# Mutations in a nanobody designed against HPr

The target was the bacterial phosphocarrier protein HPr.

Target sequence: MTERTVTVTNQAGIHTRPASIIVRTASNFEAEIIIQRGAYEINGKSVIGVMTLAAEQGVELTLRADGPDESEALAALADLFARGFGETAPDESSANDDS

Starting nanobody, numbered sequentially along the chain: DVQLVESGGGLVQPGGSLRLSCAASGDLSSDSSMGWYRQAPGKQRELVATITSNGYRMYADSVKGRFTISRDNAKNTVYLQMNSLRPEDTAVYYCNALDYIGTTTVREYWGQGTLVTVSS

This is the structural model for those sequences.
């Protein structure tokens, strides 16, 4: 069993689209996938479970994987979180300048 | 310190193919992922494809089945094979790398971008 801490980085948090991406990705692996928020644990292969996390930007989660491909599963899932599920913040551009 | 250098962009007709390359200069850790983003004029940058350190590949739905990402360990290079190109694939394509260092640090690197124009 392997685990890894991730943070929700995208502005919108884990709404329906990120939840679907997480579940599809997790479902490609044989390992059992658990996502933990504090004391709450949910099945990472369940869209309803993932949506129940109600994870907003900045929330820290623990990913746990147990199975023959657990390392591959964690790497794939952690990369999704790190990349914000491909979602860009509305204001990602330009030099930050307040006069 | 890591630099990413893209190549392979250009002008191609619809239905054509291009292969993008991105070479990393410097040392990415063994726990790194590489990928491609693109940005069309007037649009937000979007994720195109990624490949993890373990070889797990992901694709945007819009390119699935047409684009293939691959990685050459000997050359520390990631490739994007783009087939069946469409005008809507026209964009600047950016190489990206995430380098996972320890359990808590992620370093992000970007290439300069290479232009792909698909025009009939």
């Amino acid at each position: 069993m392997t685990e890894r801490t991730v943070t929700v980085t995208n502005q919108a948090g884990i709404h329906t689209r990120p939840a679907s991406i997480i579940v599809r990705t997790a479902s490609n692996f044989e390992a059992e996938i658990i996502i933990q928020r504090g004391a709450y644990e949910i099945n990472g292969k369940s869209v309803i479970g993932v949506m129940t996390l109600a994870a907003e930007q900045g929330v820290e989660l623990t990913l746990r994987a147990d199975g023959p491909d657990e390392s591959e599963a964690l790497a794939a899932l952690a990369d999704l979180f790190a990349r914000g599920f491909g979602e860009t913040a509305p204001d990602e551009s330009s030099a930050n300048d307040d006069s | 310190d890591v630099q990413l250098v893209e190549s392979g962009g250009g002008l191609v007709q619809p239905g054509g193919s291009l292969r993008l390359s991105c070479a990393a200069s410097g040392d990415l850790s063994s726990d790194s992922s590489m990928g491609w983003y693109r940005q069309a004029p007037g649009k937000q940058r979007e994720l195109v494809a990624t490949i993890t350190s373990n070889g797990y590949r992901m694709y945007a739905d819009s390119v699935k089945g047409r684009f293939t990402i691959s990685r050459d360990n000997a050359k520390n290079t990631v490739y994007l094979q783009m087939n069946s190109l469409r005008p809507e694939d026209t964009a600047v394509y950016y190489c990206n790398a995430l380098d996972y260092i320890g359990t808590t640090t992620v370093r992000e690197y970007w290439g300069q971008g290479t232009l792909v124009t698909v025009s009939s």

None of these binders was made or tested, so every structure and outcome here is a prediction.

Step 1. Relative to the starting nanobody, our first parent sequence, Y56S greatly weakened the predicted association with the target. This CDR2 tyrosine had rested against HPr's T25, F29 and A76 and hydrogen-bonded to its N28. With serine, no reliable binding position emerged, probably because so small a side chain could not cover that patch.

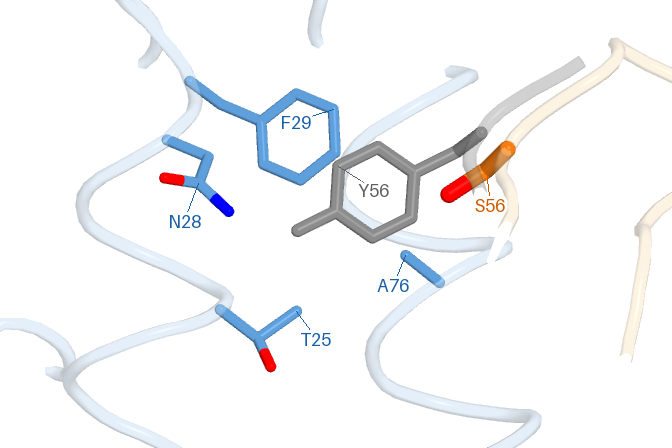
Y56S beside target T25, N28, F29 and A76, with the old side chain in gray, the new one in orange and the target's residues in blue. These views use one predicted model apiece and draw its polar contacts as dashes; the text counts only contacts that most of the models share.

Step 2. After T50L, predicted binding was worse than that of the parent sequence. T50, also in CDR2, had lain against the target's R83, and the leucine variant could not be placed with confidence. The larger side chain may have crowded that arginine.

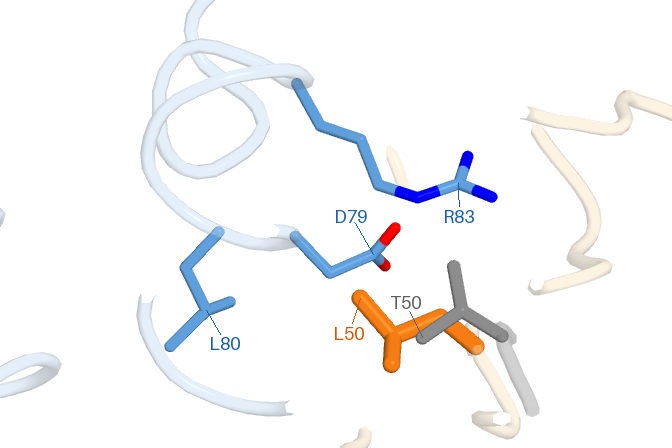
T50L with target D79, L80 and R83.

Step 3. Y56K made modelled binding much weaker. A flexible, positively charged chain replaced the ring that had met target T25, N28, F29 and A76, and the complex became uncertain. Length alone apparently could not substitute for a broad aromatic face.

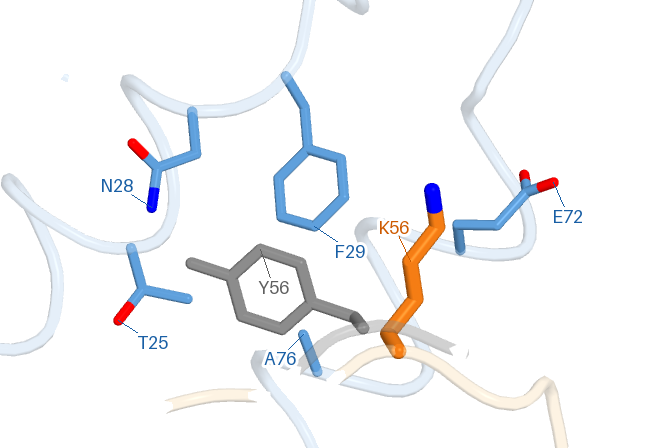
Y56K with target T25, N28, F29, E72 and A76.

Step 4. Next came N54F in CDR2, which helped predicted binding. Asparagine had touched only the target's E72, whereas phenylalanine spread across S71, E72 and A75. The ring plausibly buried more of this helix, including the alanine's methyl group. F54 became part of the parent sequence.

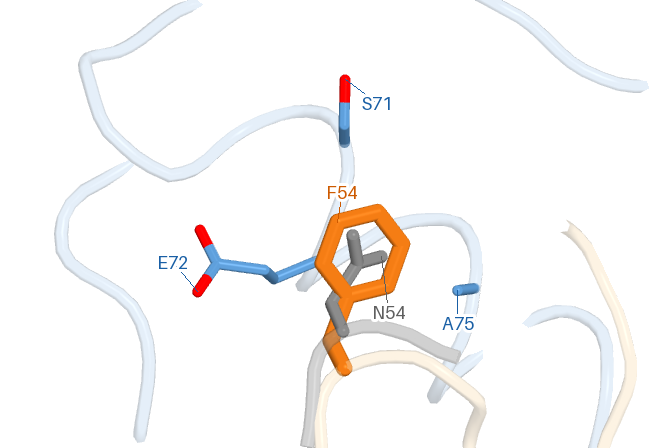
N54F with target S71, E72 and A75.

Step 5. With L98E and E108T together in CDR3, the nanobody was predicted to bind far more weakly than the parent sequence. L98 had leaned on target A82 and R83, while E108 had no consistent partner. The variant had no dependable binding position. Losing the leucine's nonpolar contact seemed the likelier cause, though this step could not separate the two mutations.

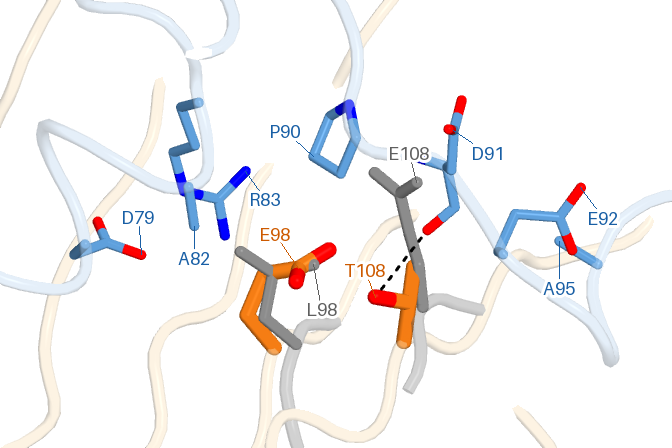
L98E and E108T with target D79, A82, R83, P90, D91, E92 and A95.

Step 6. Compared with the parent sequence, Y56D weakened the computed association. Aspartate still touched target A76 but lost T25, N28 and F29, again suggesting that the ring mattered. Elsewhere, the target's R4 exchanged its salt bridge with binder D31 for contacts with binder Y100 and the G102 backbone. The contacts did not establish why aspartate cost less than serine or lysine had.

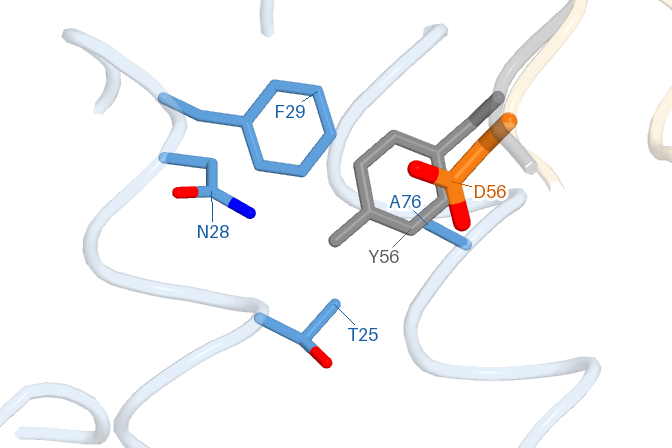
Y56D with target T25, N28, F29 and A76.

Step 7. Binding after T52V was expected to be worse than the parent sequence's. This CDR2 threonine had only grazed target A75 and A76; valine settled against D79, and the nanobody shifted. Target R4 again left binder D31 for Y100 and the G102 backbone, and binder T103 formed a main-chain hydrogen bond with target T5. These changes offered no clear explanation for the decline.

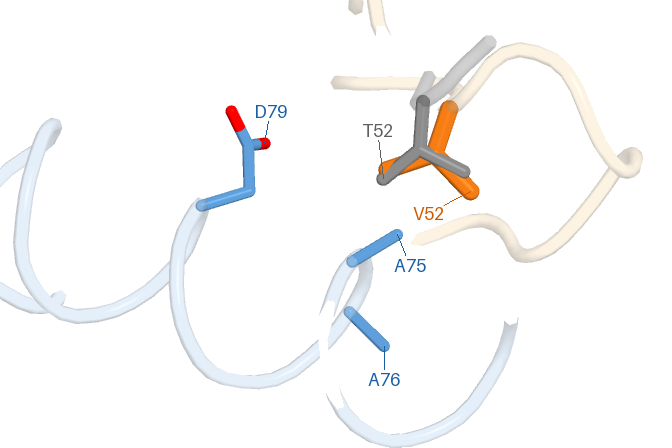
T52V with target A75, A76 and D79.

Step 8. G35R, in CDR1, made predicted binding far weaker. Glycine had just brushed the target's R83, and with arginine no trustworthy complex emerged. A long, positive side chain probably had little room there and may also have repelled R83.

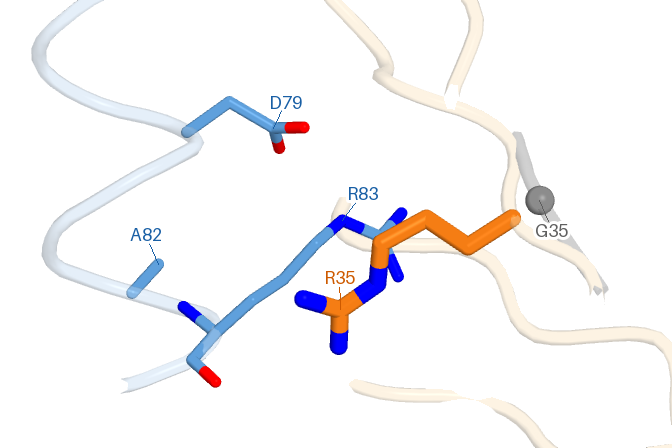
G35R laid onto the parent sequence's pose, with target D79, A82 and R83.

Step 9. Binding was then computed for S33R with L98V, which hurt it badly. S33 in CDR1 had hydrogen-bonded to target D79 and R83, and L98 had covered target A82 and R83. The variant's placement was uncertain. Arginine may have disrupted those bonds, or the shorter valine may have lost contact, but neither mutation was tried alone.

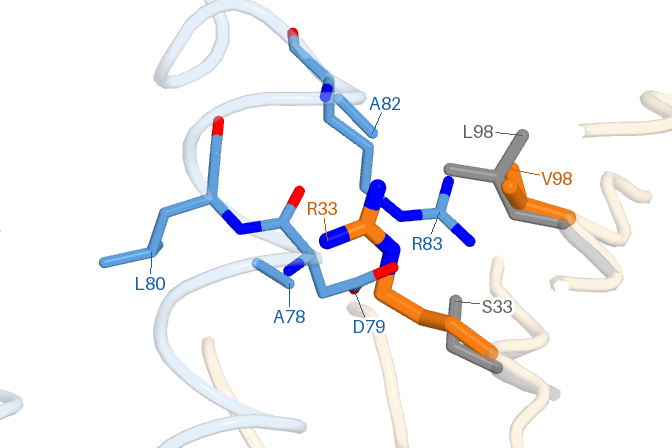
S33R and L98V laid onto the parent sequence's pose, with target A78, D79, L80, A82 and R83.

Step 10. The S33N nanobody was predicted to bind much more weakly than the parent sequence. Asparagine can form hydrogen bonds too, yet it yielded no convincing complex. Serine's bonds to target D79 and R83 seemed to depend on a small hydroxyl group at just that distance from the backbone.

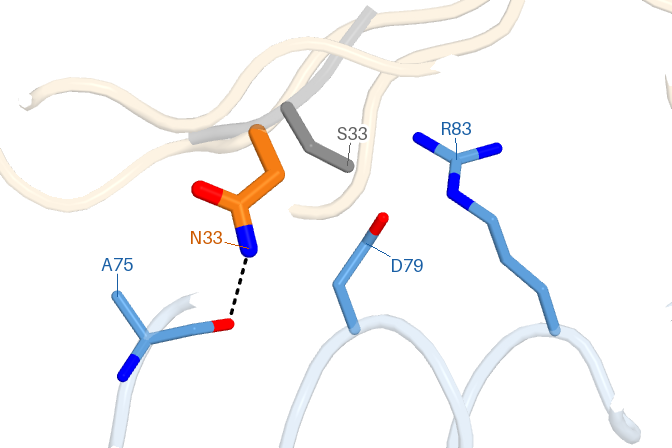
S33N with target A75, D79 and R83.

Step 11. Relative to the parent sequence, L98E alone sharply weakened the modelled association. As in step 5, the nanobody could not be reliably positioned, so E108T was not needed for that loss. Although glutamate might seem a natural partner for target R83, the surface formed by A82 and the arginine's hydrocarbon stem apparently preferred leucine.

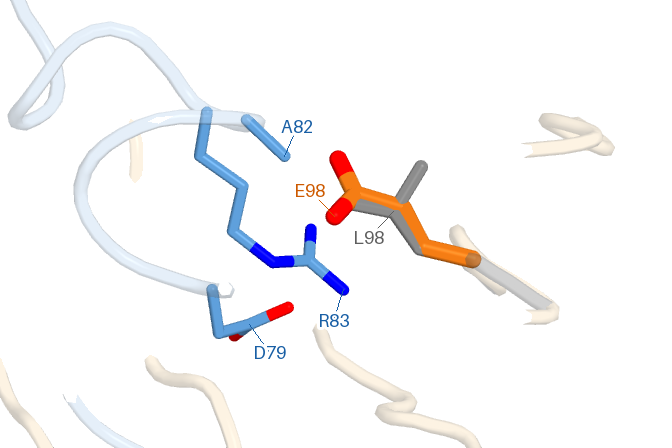
L98E laid onto the parent sequence's pose, with target D79, A82 and R83.

Step 12. After L98D, predicted binding was far worse than the parent sequence's. No well-defined arrangement replaced the leucine's contacts with target A82 and R83. Both acids probably paid a price for burying a charge, perhaps made steeper by the target's nearby D79.

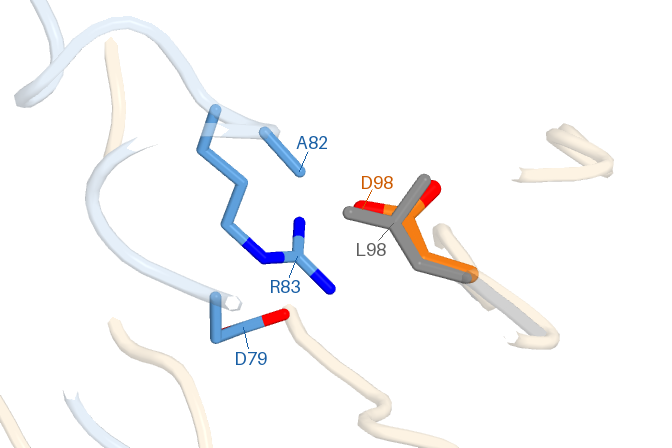
L98D laid onto the parent sequence's pose, with target D79, A82 and R83.

Step 13. Y100S made computed binding much weaker. This CDR3 tyrosine had lain across target D79 and A82 and hydrogen-bonded to D79, whereas serine left the binding position in doubt. It kept a hydroxyl group but presumably lacked the ring's reach and surface.

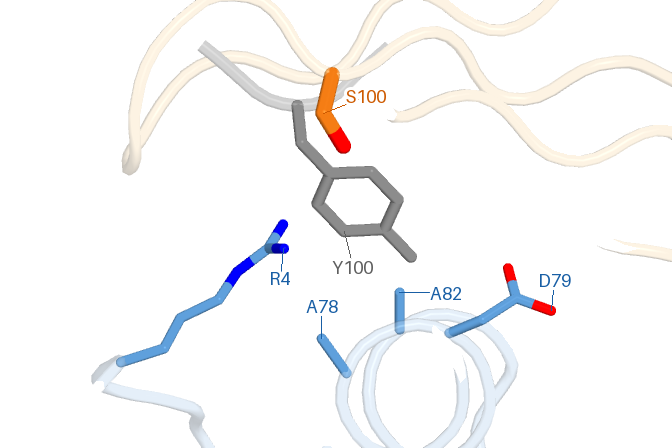
Y100S with target R4, A78, D79 and A82.

Step 14. Binding was next modelled for Y100F, which helped it. Phenylalanine gave up the hydrogen bond to target D79 but nestled among R4, A78, D79 and A82, suggesting that the ring was the useful part of tyrosine. Binder S33 now also pressed against D79, and the backbones of binder G102 and T103 bonded to target R4 and T5, respectively. Binder D31 lost its salt bridge to R4, and binder M58 lost touch with target L80. The same backbone bonds had accompanied a decline in step 7, so they did not guarantee a gain. F100 joined F54 in the parent sequence.

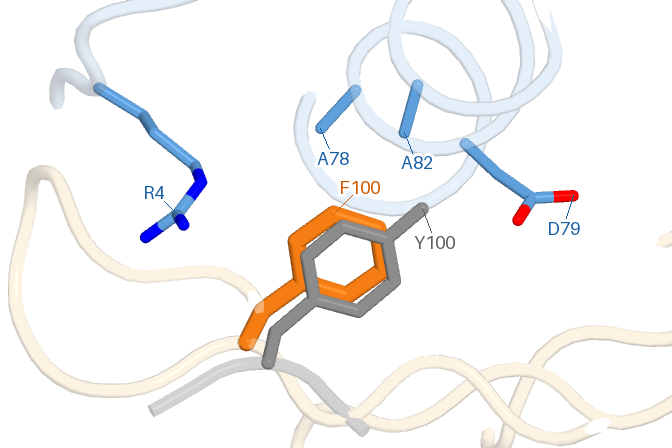
Y100F with target R4, A78, D79 and A82.

Step 15. With T103R and E108S in CDR3, the nanobody was predicted to bind more strongly than the parent sequence. R103 kept the main-chain bond to target T5, lay along E3 on the same strand and formed a salt bridge with it. Where E108 had lacked a steady partner, S108 skimmed the target's loop residues P90, D91, D97 and D98. Binder Y37 also reached target A89, and binder M58 regained target L80. The new charge pair may have helped, as may removing a negative charge near an acidic loop, so neither mutation could take sole credit. Both were carried forward.

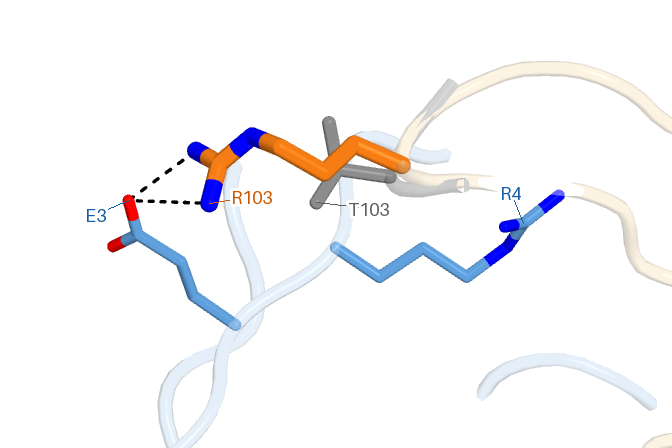
T103R with target E3 and R4.

Step 16. Against that new parent sequence, R103F greatly weakened the predicted association. Phenylalanine could not replace the salt bridge to target E3, and no reliable complex emerged. Threonine had managed without that bridge, so the bulky nonpolar ring probably also suited this polar strand poorly.

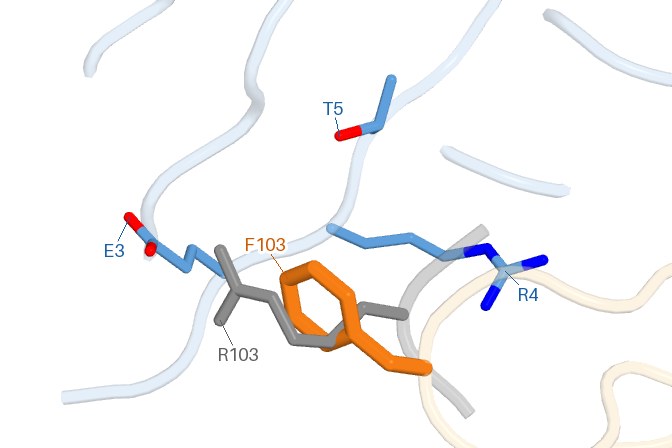
R103F laid onto the parent sequence's pose, with target E3, R4 and T5.

The best design came from step 15 and carried N54F, Y100F, T103R and E108S. Its predicted binding was far better than the starting nanobody's, and its interface was modelled with confidence.

Final sequence: DVQLVESGGGLVQPGGSLRLSCAASGDLSSDSSMGWYRQAPGKQRELVATITSFGYRMYADSVKGRFTISRDNAKNTVYLQMNSLRPEDTAVYYCNALDFIGRTTVRSYWGQGTLVTVSS

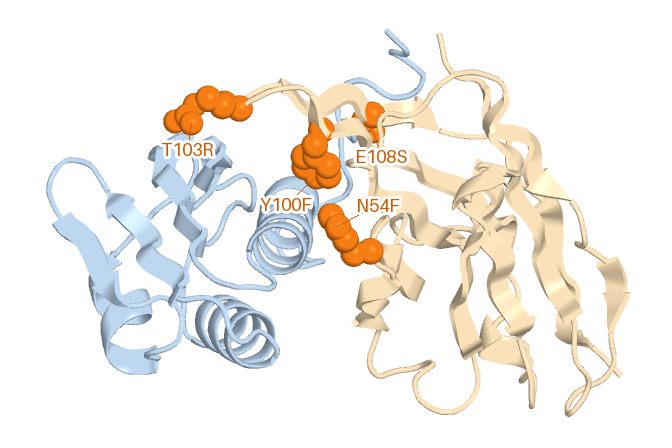
The whole final complex, with the target in pale blue, the binder in pale orange and the side chains that differ from the start as orange spheres.

So what did HPr want from a binder? The predictions favored aromatic rings along its helices: binder F54 against target S71, E72 and A75, binder Y56 against T25, N28, F29 and A76, and binder F100 against A78, D79, A82 and the neighboring R4. Around target R83, they favored the binder's small S33, G35 and T50 and its nonpolar L98. Binder Y37 and N96 also hydrogen-bonded to that arginine, though neither was varied. In CDR3, they favored arginine at 103, facing target E3, together with a neutral serine at 108 near the acidic loop.

The predictions argued against removing the binder's rings at 56 or 100, enlarging 33, 35 or 50, and placing an acid at 98, valine at 52 or phenylalanine at 103.